An arginine on one strand of the target offers a binder several things at once: a positive tip, hydrogen bond donors and a long stem to lean against. It belongs to an HTH LytTR-type domain-containing protein from Flavobacteriaceae, and the sequence here may be a single domain of it.

Target: MRSKYGLIEVPISTKEQPKKMKSITIVGNNKSESLTIFESDFIFARAQQNYVDVYFNTETGMQQETFRSTLSNIMKQLPKAWQVHRSYLVNLDYLQTVEGNARKRFIRISLTDETIPISQVYYKALTKRLSNSSQELQN

The starting binder, a 77-residue helical miniprotein: SRLARLFSELEEAIKHTPEDDQAFLAKLAERAEGTGDRAEAIRLVQKMYDFLQENAPDNPGAQEAMRIAQKLVEELQ

Folding the sequences together gives this model.
Amino acid sequence: MRSKYGLIEVPISTKEQPKKMKSITIVGNNKSESLTIFESDFIFARAQQNYVDVYFNTETGMQQETFRSTLSNIMKQLPKAWQVHRSYLVNLDYLQTVEGNARKRFIRISLTDETIPISQVYYKALTKRLSNSSQELQN
Amino acid sequence: SRLARLFSELEEAIKHTPEDDQAFLAKLAERAEGTGDRAEAIRLVQKMYDFLQENAPDNPGAQEAMRIAQKLVEELQ
Repeated sequence: MRSKYGLIEVPISTKEQPKKMKSITIVGNNKSESLTIFESDFIFARAQQNYVDVYFNTETGMQQETFRSTLSNIMKQLPKAWQVHRSYLVNLDYLQTVEGNARKRFIRISLTDETIPISQVYYKALTKRLSNSSQELQN
Repeated sequence: SRLARLFSELEEAIKHTPEDDQAFLAKLAERAEGTGDRAEAIRLVQKMYDFLQENAPDNPGAQEAMRIAQKLVEELQ
């Protein structure tokens, strides 16, 4: 047991198995920036400076698009987005594990080796959300 | 190589675009040079061109970056 790090295993199964074939179009601050994907293909987003990288699933694997925008503006357009850090949104349907300890926590997601930090401010809401999902799945 | 020289010129031209756009444009240039996929590189360079034309068409640095972007598309085709 590695209690020092507080490793938490989250069930792999998602709350909703059949993908809904609902498309969304994500736009940035200008008309030349748009991306049309299925809602369920959103994986995660990262804001840096004055742009946001949005990562999404395709038949050839994970791809990215860069938007001149803010994380808040992108989040409004992504029904599956859950904020875990001031600079990160994640689709919890891709969540594999939450790792780390009380001072530093990270998410691992499917389709990439990149870890996503969880800030303290967002951690309590995340664990409440995951606990509710686990209870629903047990029934 | 000519392609590497054009990307270097583009990165230098970006330094003369409006300051608030430089990080975004630099990110697009970095992705275009690093992708290894010619179609994706063309798409990203074209995206830079379209952004500059919409947001800073009269800026001399943006005009230079747009000219270099056109040369890059030609070289990548």

The structures are computed, and every effect comes from comparing predicted interfaces, with nothing measured.

That arginine is R68. The binder's second and third helices lie against its strand and the neighboring strands and loops, with binder residues D20, D21, F24 and F51 gathered around it. All mutations are in the binder.

The first variant changes D to N at positions 20 and 50, and is predicted to bind about as well as the start. Position 20 hydrogen bonds to the target's N50 and R68 through its backbone, which asparagine does equally well. Position 50 only grazed the target's S32. The binder's R31 gains a salt bridge to target E65, but the start remains the best design so far.

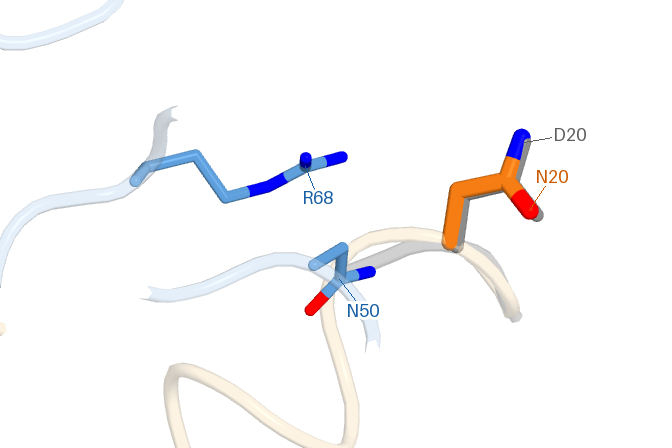
D to N at position 20 beside target N50 and R68, with the old side chain gray, the new one orange and target residues blue. Only one of the repeated predictions is pictured each time, with dashes for its possible hydrogen bonds; some don't hold up in repeat predictions, and the text doesn't count them.

Next come R to K at position 43 and D to Y at position 50, which are predicted to weaken binding. R43, on the third helix, had a salt bridge to target E65. Lysine keeps the charge but loses the bridge, perhaps for lack of reach, and the tyrosine finds no lasting partner.

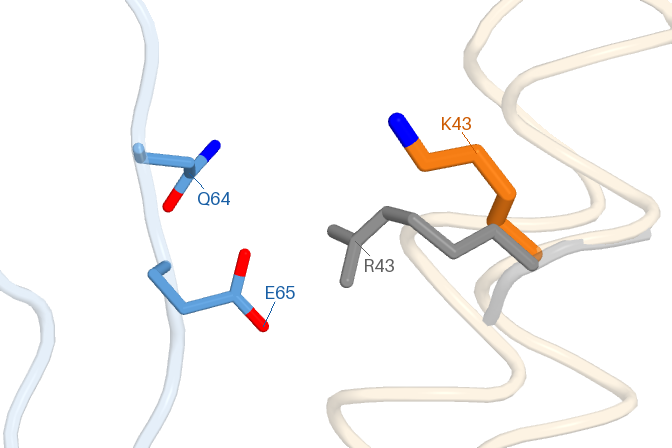
R to K at position 43, near target Q64 and E65.

Changing D to G at position 21 and E to L at position 54 is predicted to be very harmful, leaving no reliable placement for the binder. D21 paired with target R68, and E54 rested against target N30. Both acids are gone, and glycine may also loosen the second helix.

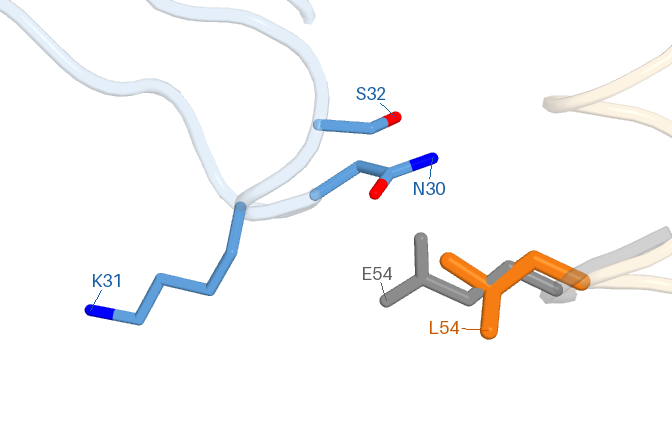
E to L at position 54, by target N30, K31 and S32.

With K to W at position 27 and R to H at position 31, the design is predicted to bind far worse, and its position becomes uncertain. K27 lay against target Y51 and paired with D53, while R31 hydrogen bonded to the target's Q64 backbone and T66. Tryptophan cannot form that salt bridge, and histidine may be too short to replace the arginine.

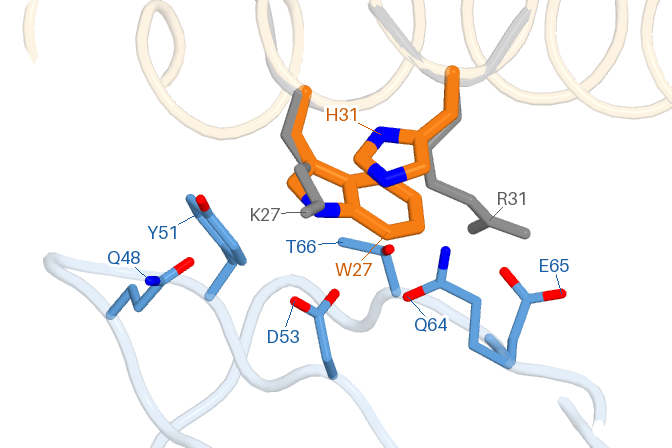
K to W at position 27 and R to H at position 31, overlaid on the earlier pose near target Y51, D53, Q64 and T66.

A to E at position 69 and E to A at position 74 are predicted to strengthen binding. Both lie on the fourth helix and make no lasting contact with the target before or after, so the contacts don't explain the gain. This becomes the best design so far, and both mutations carry forward.

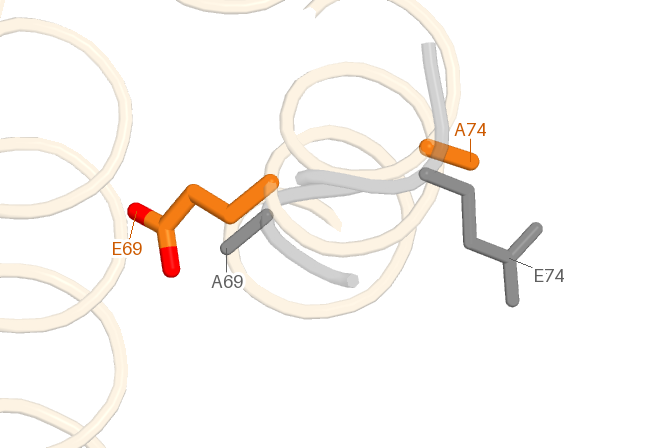
A to E at position 69 and E to A at position 74, with no target residue close enough to draw.

The next variant takes F to W at position 24 and N to D at position 55. It is predicted to bind much worse, with no dependable arrangement of the two chains. F24 nestled among target Y51, T66, F67 and R68, where a larger ring may not fit. N55 only brushed target N30.

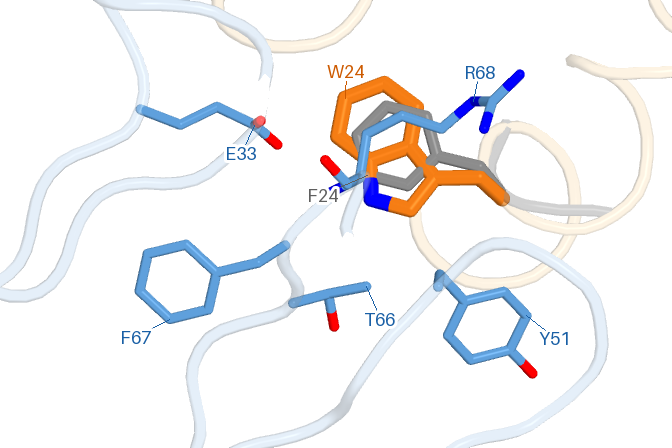
F to W at position 24, overlaid on the earlier pose among target Y51, T66, F67 and R68.

D to A at position 21, with N to S at position 55, is predicted to weaken binding sharply. The binder's placement is again in doubt. Alanine suits a helix but cannot pair with target R68, so the missing acid is a likelier cause than the change at the marginal position 55.

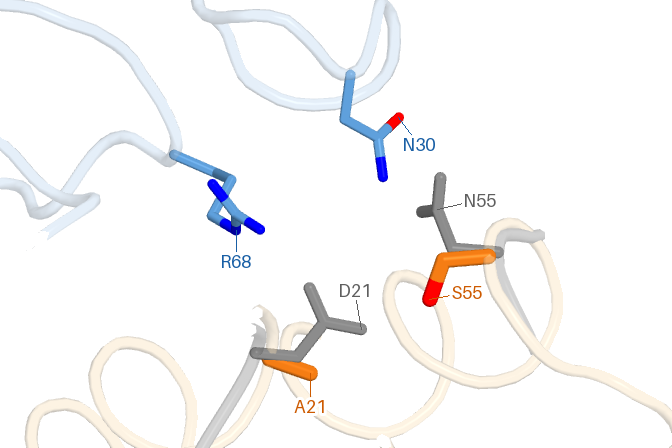
D to A at position 21 and N to S at position 55, overlaid on the earlier pose near target R68 and N30.

K to E at position 47 and F to E at position 51 are predicted to be very harmful, and no convincing complex emerges. K47 bridged the target's E33 and E65 and hydrogen bonded to its T66 backbone, so a glutamate here would probably be repelled. The other mutation removes the ring that covered target N30 and R68.

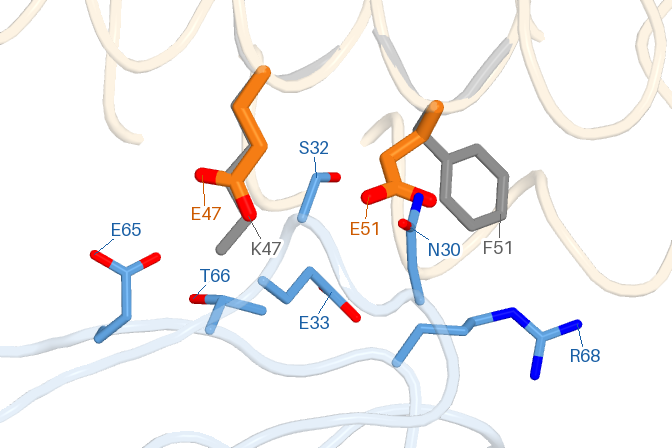
K to E at position 47 and F to E at position 51, overlaid on the earlier pose near target N30, E33, E65 and R68.

For K to R at position 47 and E to F at position 54, the prediction is also much weaker binding, without a settled position. Arginine keeps the charge, but its broad tip may not fit where lysine met the target's backbone. Phenylalanine puts a nonpolar ring against the polar loop at target N30. Either could be responsible.

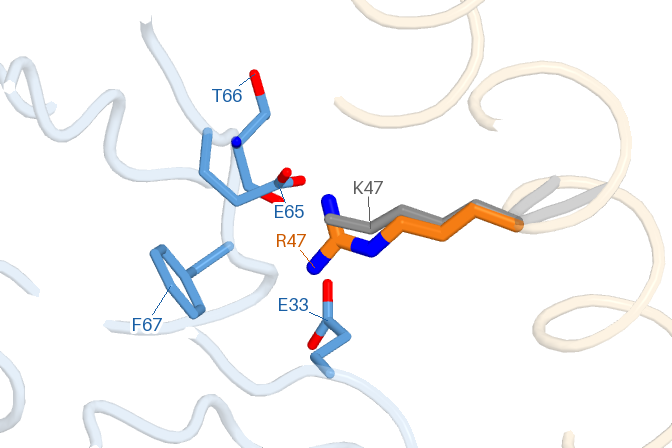
K to R at position 47, overlaid on the earlier pose near target E33, E65, T66 and F67.

A variant with L to S at position 28 and R to Y at position 31 is predicted to bind far worse and cannot be placed reliably. Serine offers little of the surface that leucine pressed against target T66, and tyrosine is unlikely to reproduce arginine's hydrogen bonds to the same strand.

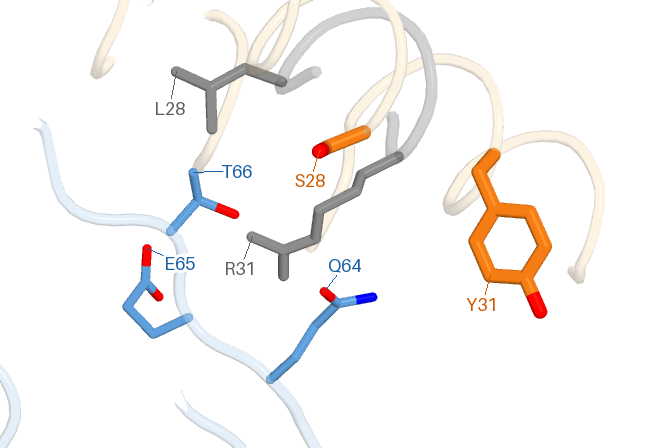
L to S at position 28 and R to Y at position 31, overlaid on the earlier pose along target Q64, E65 and T66.

K to H at position 27, together with N to D at position 55, is predicted to be helpful. Lysine paired with target D53 but sat near the like charge of target R46. Histidine, usually neutral, plausibly eases that repulsion while hydrogen bonding to D53 and fitting against the target's Y51 and T66. D55 still only skims target N30. Although the binder's A23 loses touch with target Y51, and its K47 with target E33, this is now the best design so far, and both mutations stay.

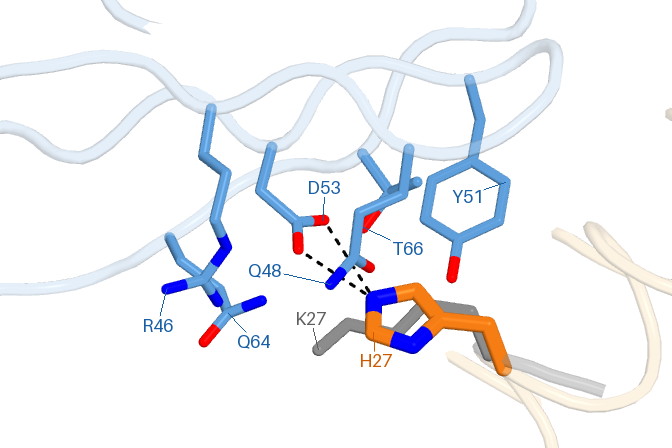
K to H at position 27, among target R46, Y51, D53 and T66.

E to Q at the binder's position 33 and Q to M at position 53 are predicted to be harmless, with no real gain. Neither position engages the target with either side chain, and the mutations are not kept.

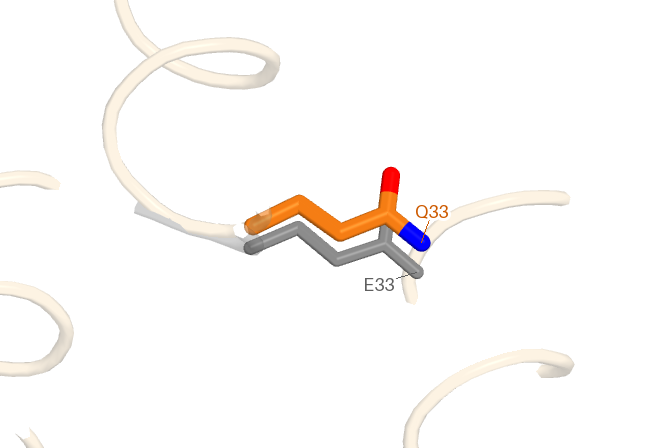
E to Q at binder position 33, with no target residue close enough to draw.

Combining F to W at position 24 with E to F at position 54 is predicted to weaken binding greatly. Tryptophan still touches target Y51 and R68 but loses T66. E54, which in the best design so far hydrogen bonds to target N30 and the K31 backbone, gives way to a ring with no steady partner. The binder's K47 regains target E33, but its F51 slips off R68.

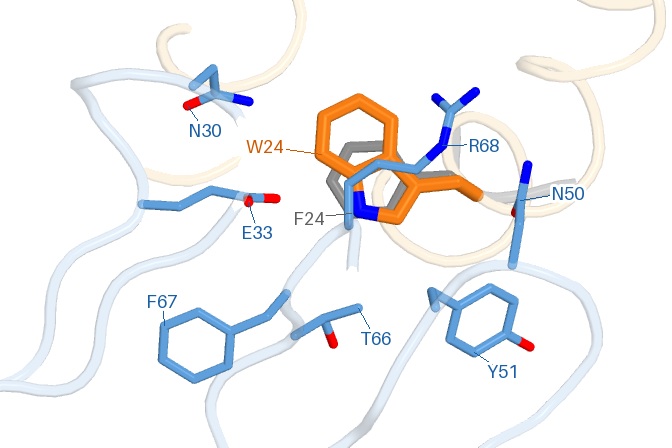
F to W at position 24, near target Y51, T66 and R68.

R to D at position 43 and F to D at position 51 are predicted to bind much worse. The binder's D51 and D55 both gain salt bridges to target R68, and D51 hydrogen bonds to target N30. But the ring's packing and the bridge from position 43 to target E65 disappear, as do hydrogen bonds from binder R31 to the target's Q64 backbone and from E54 to N30. The new charge pairs apparently cannot make up for this.

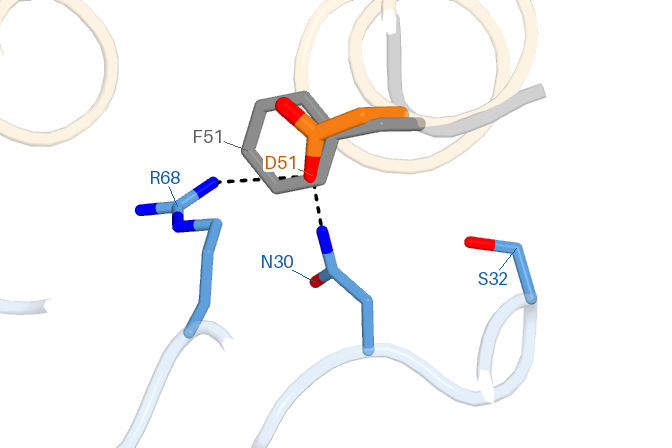
F to D at position 51, beside target N30, S32 and R68.

R to H at position 43 and K to M at position 47 are predicted to be very harmful, leaving the binder's location unresolved. Both original side chains paired with target E65, which probably now lacks a positive partner. Methionine also cannot donate lysine's hydrogen bond to the target's T66 backbone.

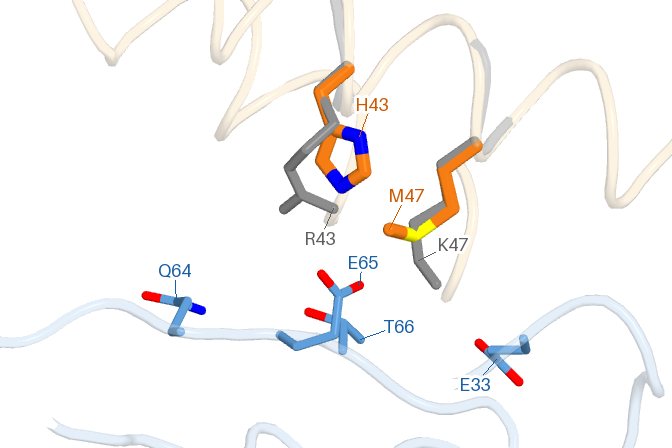
R to H at position 43 and K to M at position 47, overlaid on the earlier pose near target E65 and T66.

With D to L at position 21 and D back to N at position 55, binding is predicted to be far weaker. N55 hydrogen bonds to target N30, but leucine hardly reaches target R68. The binder's D20 takes over the salt bridge while losing its backbone hydrogen bond to that arginine. Every variant lacking D21 fares badly, which suggests the acid matters, though it is never changed alone.

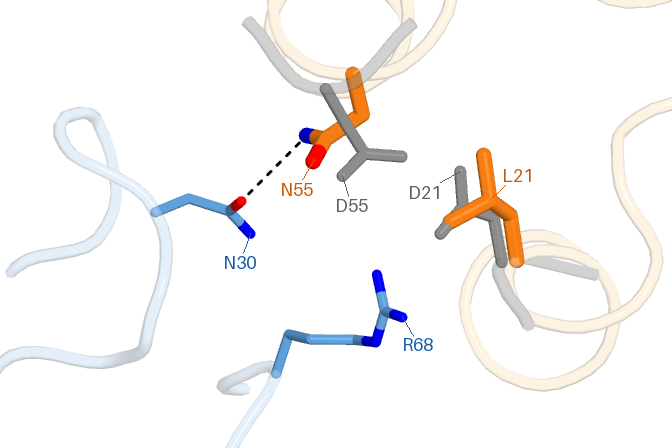
D to L at position 21 and D to N at position 55, near target R68 and N30.

The best design overall carries K to H at position 27, N to D at position 55, A to E at position 69 and E to A at position 74. It has a confidently modelled interface and is predicted to bind better than the start.

Its sequence: SRLARLFSELEEAIKHTPEDDQAFLAHLAERAEGTGDRAEAIRLVQKMYDFLQEDAPDNPGAQEAMRIEQKLVAELQ

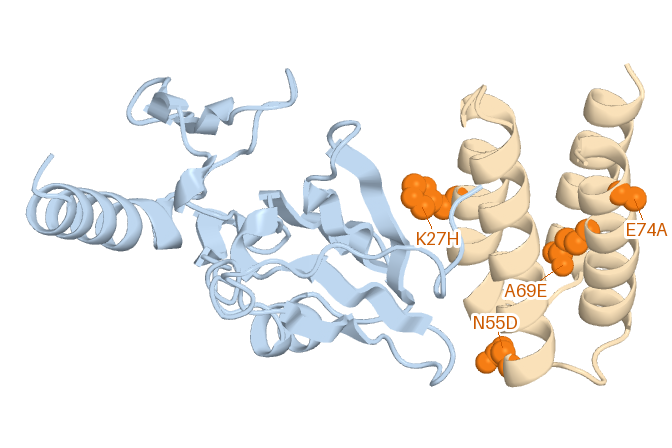
The final complex, with the target pale blue, the binder pale orange and side chains that differ from the start as orange spheres.

Mutations came in pairs, so preferences at single positions are inferences. Around target R68, the predictions favor an acid at binder position 21 and phenylalanines at 24 and 51, while position 20 contributes through its backbone. They favor R43 and K47 facing target E65, with L28 and R31 along the target strand from Q64 to T66. Position 27 seems best served by a compact polar ring that can hydrogen bond to target D53 without repelling R46, and position 54 by a glutamate facing the loop at target N30.

The predictions discourage tryptophan at 24, nonpolar residues at 21 or 54, acids at 43, 47 or 51, and aromatic replacements for R31. Even exchanging lysine and arginine at 43 or 47 appears only in variants predicted to bind worse, so this target seems to want the shape of each side chain as well as its charge.